# Side-chain changes in a minibinder against a Solibacillus cupin domain protein

Target, a cupin domain protein from Solibacillus: MQLLNFTKDKAKPVLNYNSIFTTYNKIIKTETPTNFGFIYVEANGLVGRHEAPVPQLFIVIEGEGWVQGKSDEKVKLQMGEAVLWEKGESHVCGSQKGFTAIVIQSVELQI

Starting minibinder: SAKFFNPRQLHKALKIIIALSKERARQKGDTSAESQRSIDRMQALADQAGAAKTSGERRALAKQYFRTLRDMEARVKQ

All structures and binding changes were predicted computationally, and none was confirmed by measurement.

## 1. Q27->M and R59->G

Binder Q27 (helix 1) rested against target I28, and binder R59 (helix 3) against target M79. The prediction flagged this mutant as probably looser than the starting design, which remained the current lead. No reliable binding geometry emerged, so neither mutation could be singled out.

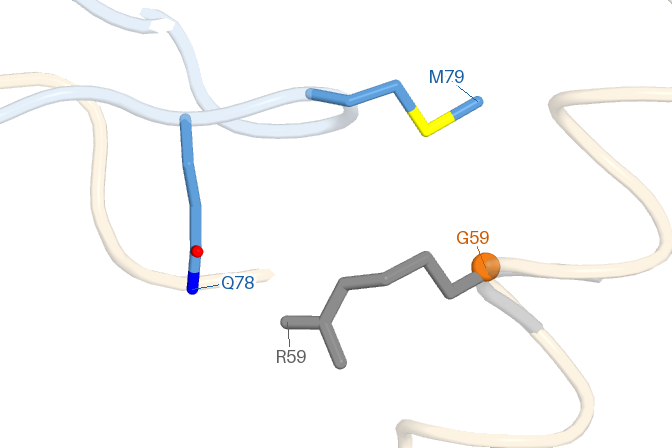
R59->G overlaid on the lead's pose near target Q78 and M79, with the old side chain gray, the new orange and target residues blue. These views use one predicted model apiece and draw its polar contacts as dashes; a bond that most other predictions lack is treated as absent in the text.

## 2. S1->N and A13->I

S1, in the binder's opening loop, grazed target L84 and E89; A13 (helix 1) grazed target L57, I59 and I111. With both mutations, recognition was expected to continue essentially unaltered, and the lead stayed. Binder I13 packed against target L57 and I111, but the pose shifted and binder R59 left target M79. Gains and losses may have cancelled.

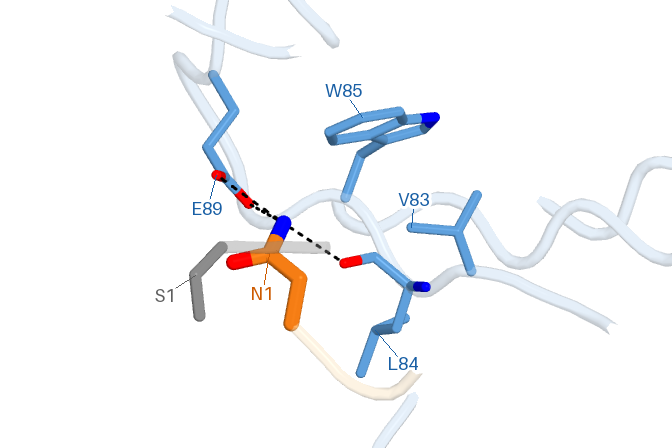
S1->N beside target V83, L84, W85 and E89.

## 3. I17->F and L69->F

Binder I17 (helix 1) contacted target F36 and I102, while L69 (helix 3) met target F38. The computed effect on binding was unfavorable. The mutant could not be placed confidently, perhaps because one or both rings crowded an already packed surface.

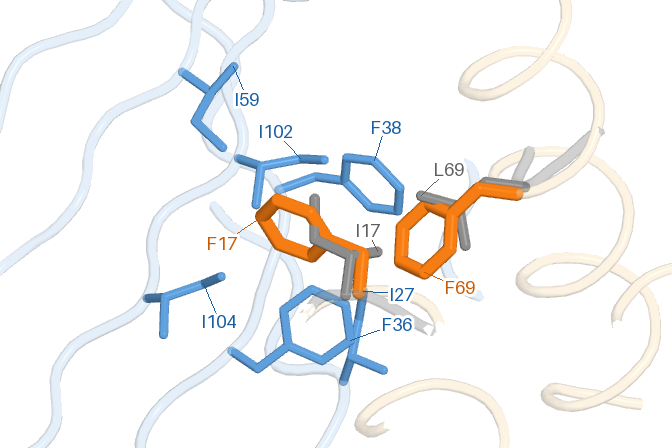
I17->F and L69->F overlaid on the lead's pose near target F36, F38 and I102.

## 4. L20->F and K77->V

Binder L20 (helix 1) lay against target F36 and I104; K77 (helix 3) had no steady partner. The mutant was flagged as probably looser in the prediction, and its placement was uncertain. Phenylalanine may have been too bulky, although it was not tested alone.

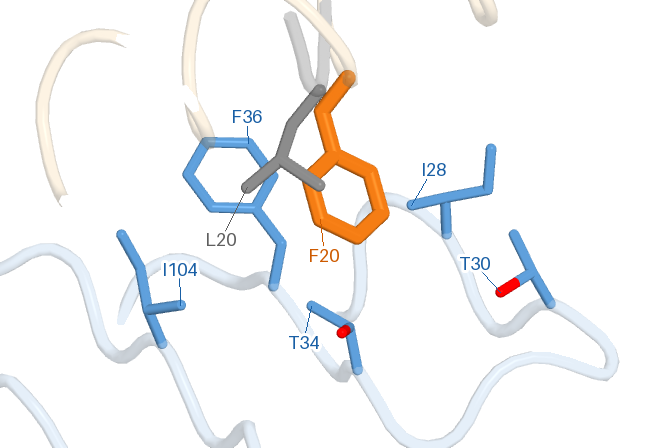
L20->F among target I28, T34, F36 and I104.

## 5. K3->M and K28->F

Binder K3 (opening loop) brushed target A82, and K28 (helix 1) brushed target Q2 and L4. Once both were replaced, recognition was predicted to deteriorate. No dependable pose resulted, and such faint original contacts did not explain the loss.

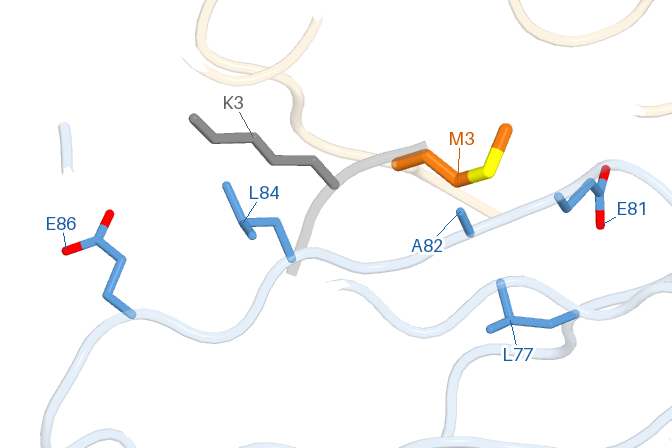
K3->M near target A82, L84 and E86.

## 6. K3->I and E73->I

Binder K3 lay at the edge of target A82, while E73 (helix 3) leaned on target F38. The modelled effect on binding came out unfavorable. The complex was poorly defined; a branched isoleucine may have suited the loop badly, but the two effects were inseparable.

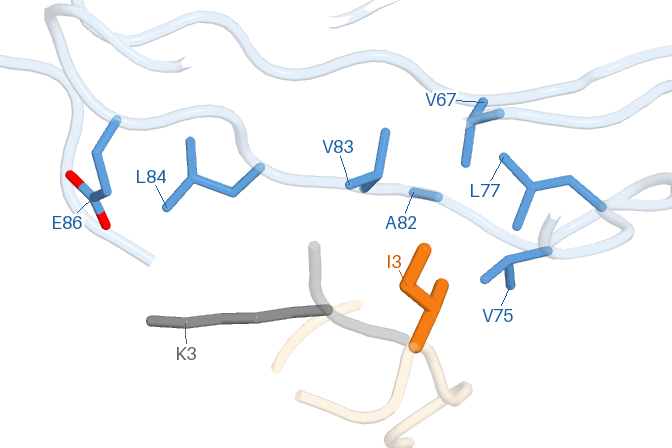
K3->I overlaid on the lead's pose near target A82, V83, L84 and E86.

## 7. Q27->K and R59->E

These mutations again altered the binder's contacts with target I28 and M79. The prediction marked the mutant as probably looser than the current lead, without a trustworthy pose. As in mutant 1, disturbed packing at either position could have been responsible.

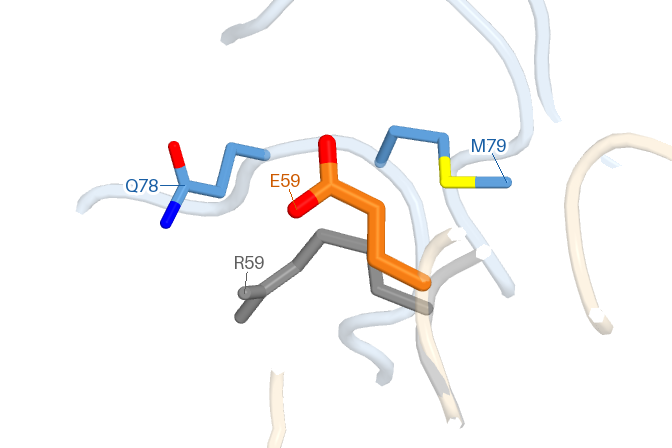
R59->E overlaid on the lead's pose beside target Q78 and M79.

## 8. F4->Y, R24->L, R70->F and K77->E

Binder F4 (opening loop) touched target E81, and R24 (helix 1) touched target F6 and I27. Binder R70 (helix 3) lay against target F38 and formed a salt bridge with target E62; binder K77 had no stable contact. With these mutations, recognition was expected to worsen. No convincing complex emerged. Phenylalanine cannot form the salt bridge, one plausible cause among several.

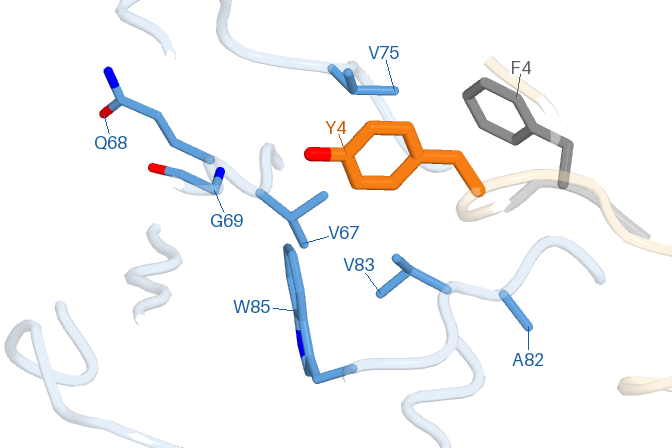
F4->Y near target V67, V75, V83 and W85.

## 9. K12->R and A62->S

Binder K12 (helix 1) rested on target I111, and A62 (helix 3) just reached target M79. The pair's predicted effect on binding was unfavorable. The pose became uncertain, and the contacts offered no clear reason why such conservative changes mattered.

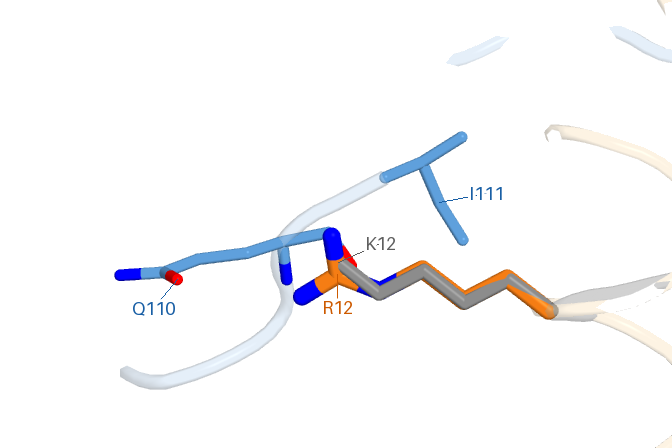
K12->R overlaid on the lead's pose beside target Q110 and I111.

## 10. F4->G, Q9->Y, R24->L and K77->Y

In the binder, F4 met target E81, Q9 (helix 1) met target I111, R24 met target F6 and I27, and K77 lacked a regular partner. Modelling flagged this combination as probably looser, with no settled placement. Glycine may have made the loop too flexible, though any of the mutations could have contributed.

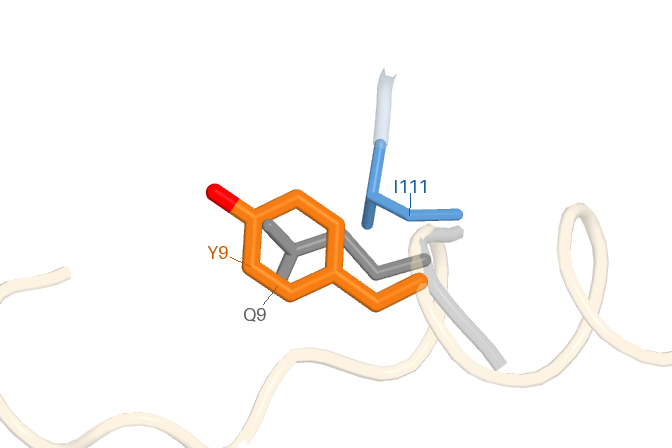
Q9->Y overlaid on the lead's pose beside target I111.

## 11. F66->L and E73->I

Binder F66 (helix 3) spanned target I61, M79 and I102, while E73 touched target F38. With both changed, recognition was predicted to decline, leaving the starting design still the lead. No reliable pose was found. Leucine may have underfilled the ring's space, although E73->I had also featured in mutant 6.

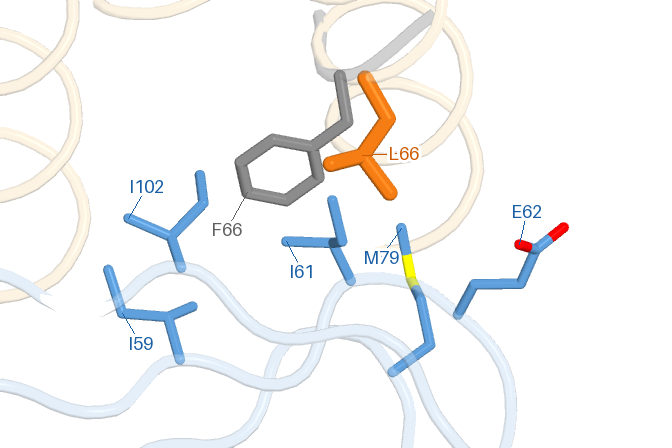
F66->L overlaid on the lead's pose among target I59, I61, M79 and I102.

## 12. F5->L and A62->M

Binder F5 (opening loop) sat against target L57, I59 and A82; A62 skimmed target M79. The computed effect on binding was strongly favorable, and this mutant became the current lead.

In a shifted pose, binder L5 packed against target L57, A82, V83 and I111, and binder M62 covered target G80. Backbone hydrogen bonds joined binder L5 to target A82 and binder K3 to target L84. The smaller leucine may have let the loop lie along the target strand while methionine filled a gap, but neither was tested separately.

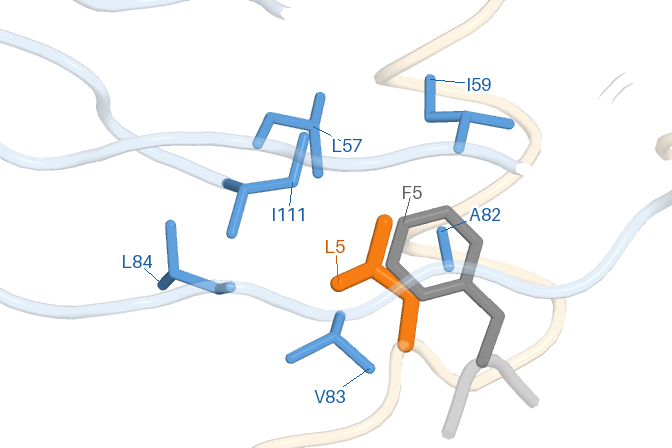
F5->L among target L57, A82, V83 and I111.

## 13. S1->N, K12->Y, L20->Q and M62->L

In the new lead, S1 grazed target W85 and E89, while K12 touched target I111 and hydrogen-bonded to the backbone of target Q110. Binder L20 contacted target T34, F36 and I104, and M62 contacted target G80. The prediction flagged this mutant as probably far looser, and it was dropped. Its pose was unresolved. Placing polar glutamine on a largely hydrophobic patch was one likely cost.

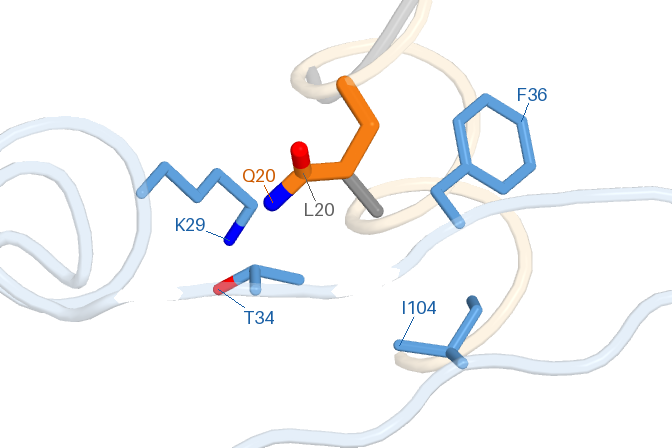
L20->Q overlaid on the lead's pose near target T34, F36 and I104.

## 14. F4->V and R24->L

Binder F4 now lay against target V75, L77 and V83, whereas R24 had no lasting contact. With these mutations, recognition was expected to improve, and both were carried forward. Binder V4 touched the target only lightly, but L24 packed against target I27 and I28, and binder L5 gained target L84. The added hydrophobic packing probably outweighed the lost ring. Mutants 8 and 10 had also contained R24->L, but with different companions and an earlier lead.

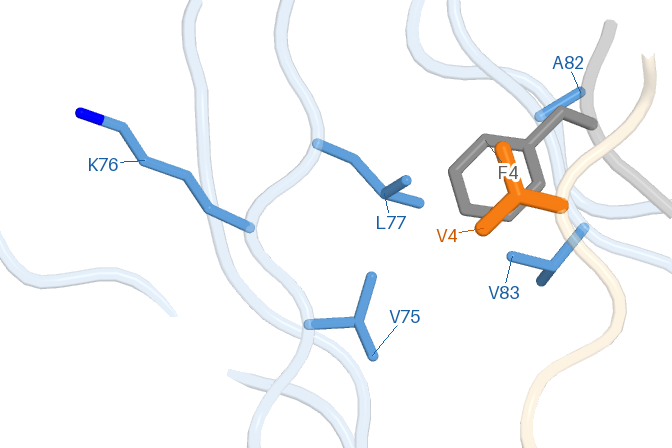
F4->V near target V75, L77, A82 and V83.

## 15. L10->M, R37->A, K63->R and E73->V

Binder L10 (helix 1) brushed target G80 and A82, and R37 (helix 2) had no steady contact. On binder helix 3, K63 met target M79, and E73 met target I27 and F38. The predicted effect on binding was favorable, making this the current lead.

Binder M10 settled against target I59, E81 and A82; binder R63 and V73 kept their predecessors' partners, and A37 remained unengaged. Methionine's reach and the removal of a charge from a nonpolar patch were both plausible contributors.

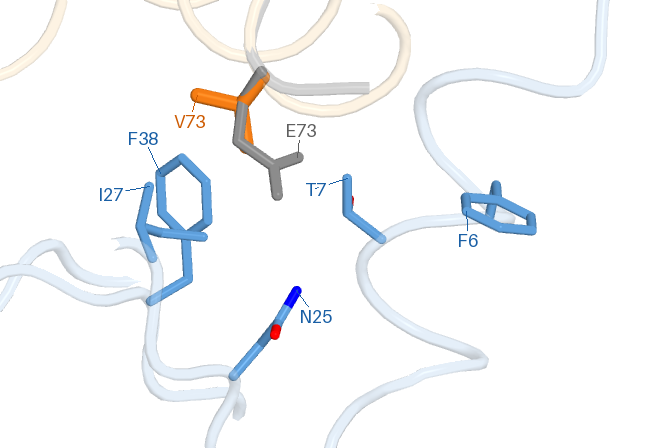
E73->V near target N25, I27 and F38.

## 16. A74->F and K77->Q

Binder A74 (helix 3) grazed target F6 and T7. Binder K77 now leaned on target I27 and hydrogen-bonded to target N25 and the backbone of target K26. Predicted binding was probably indistinguishable from that of the current lead, which was retained. Binder F74 packed against target F6, but Q77 kept only the bond to target N25, suggesting an even trade.

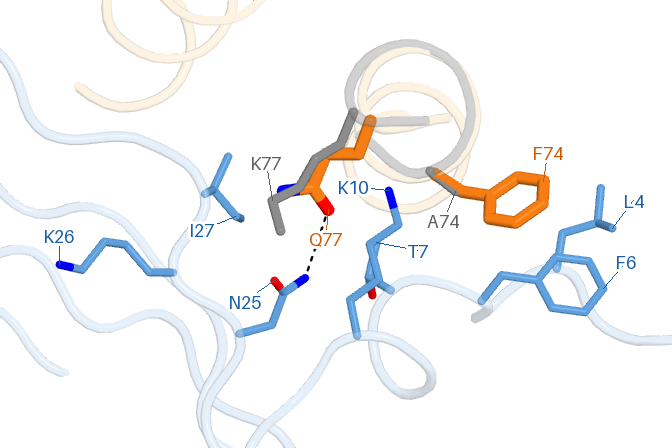
A74->F and K77->Q near target F6, N25, K26 and I27.

## 17. R59->Y and Q78->T

Binder R59 rested on target M79, and the binder's terminal Q78 skimmed target L3. With both replaced, recognition was expected to stay about the same, and neither was kept. Binder Y59 covered target M79, G80 and E81, hydrogen-bonding to the last, while binder T78 grazed target F6. The contacts did not explain why there was no gain.

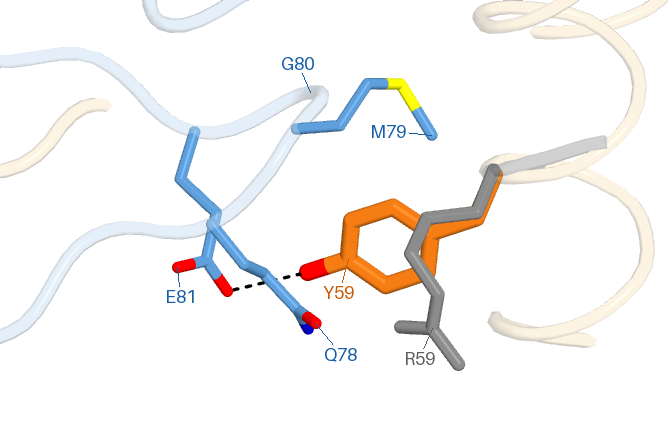
R59->Y beside target M79, G80 and E81.

## What the target wants from a binder

Mutant 15 was the best overall, predicted to bind far better than the starting design. It carried F4->V, F5->L, L10->M, R24->L, R37->A, A62->M, K63->R and E73->V.

Final sequence: SAKVLNPRQMHKALKIIIALSKELARQKGDTSAESQASIDRMQALADQAGAAKTSGERRALMRQYFRTLRDMVARVKQ

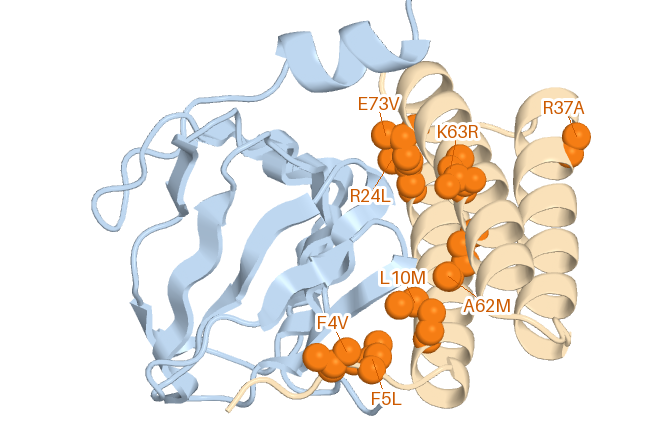
The final complex, with the target pale blue, the binder pale orange and side chains that differ from the start as orange spheres.

The predictions favored hydrophobic coverage of the target's strands, with the binder's opening loop paired to the backbone of target A82 and L84 and leucine at binder position 5. Helix 1 supplied aliphatic side chains: M10 against target I59, I17 and L20 against target F36 and I104, and L24 against target I27 and I28. Helix 3 supplied a long M62 over target G80, an aromatic F66 against target I61 and I102, and nonpolar L69 and V73 against target F38. Basic binder residues added polar links: K3 to target E86, R70 to target E62, and K77 to target N25.

The predictions disfavored mutants with aromatic rings at binder positions 17, 20 or 69, a polar residue at 20, a smaller one at 66, or no positive charge at 3 or 70. Because every mutation came with others, these remained inferences about individual positions.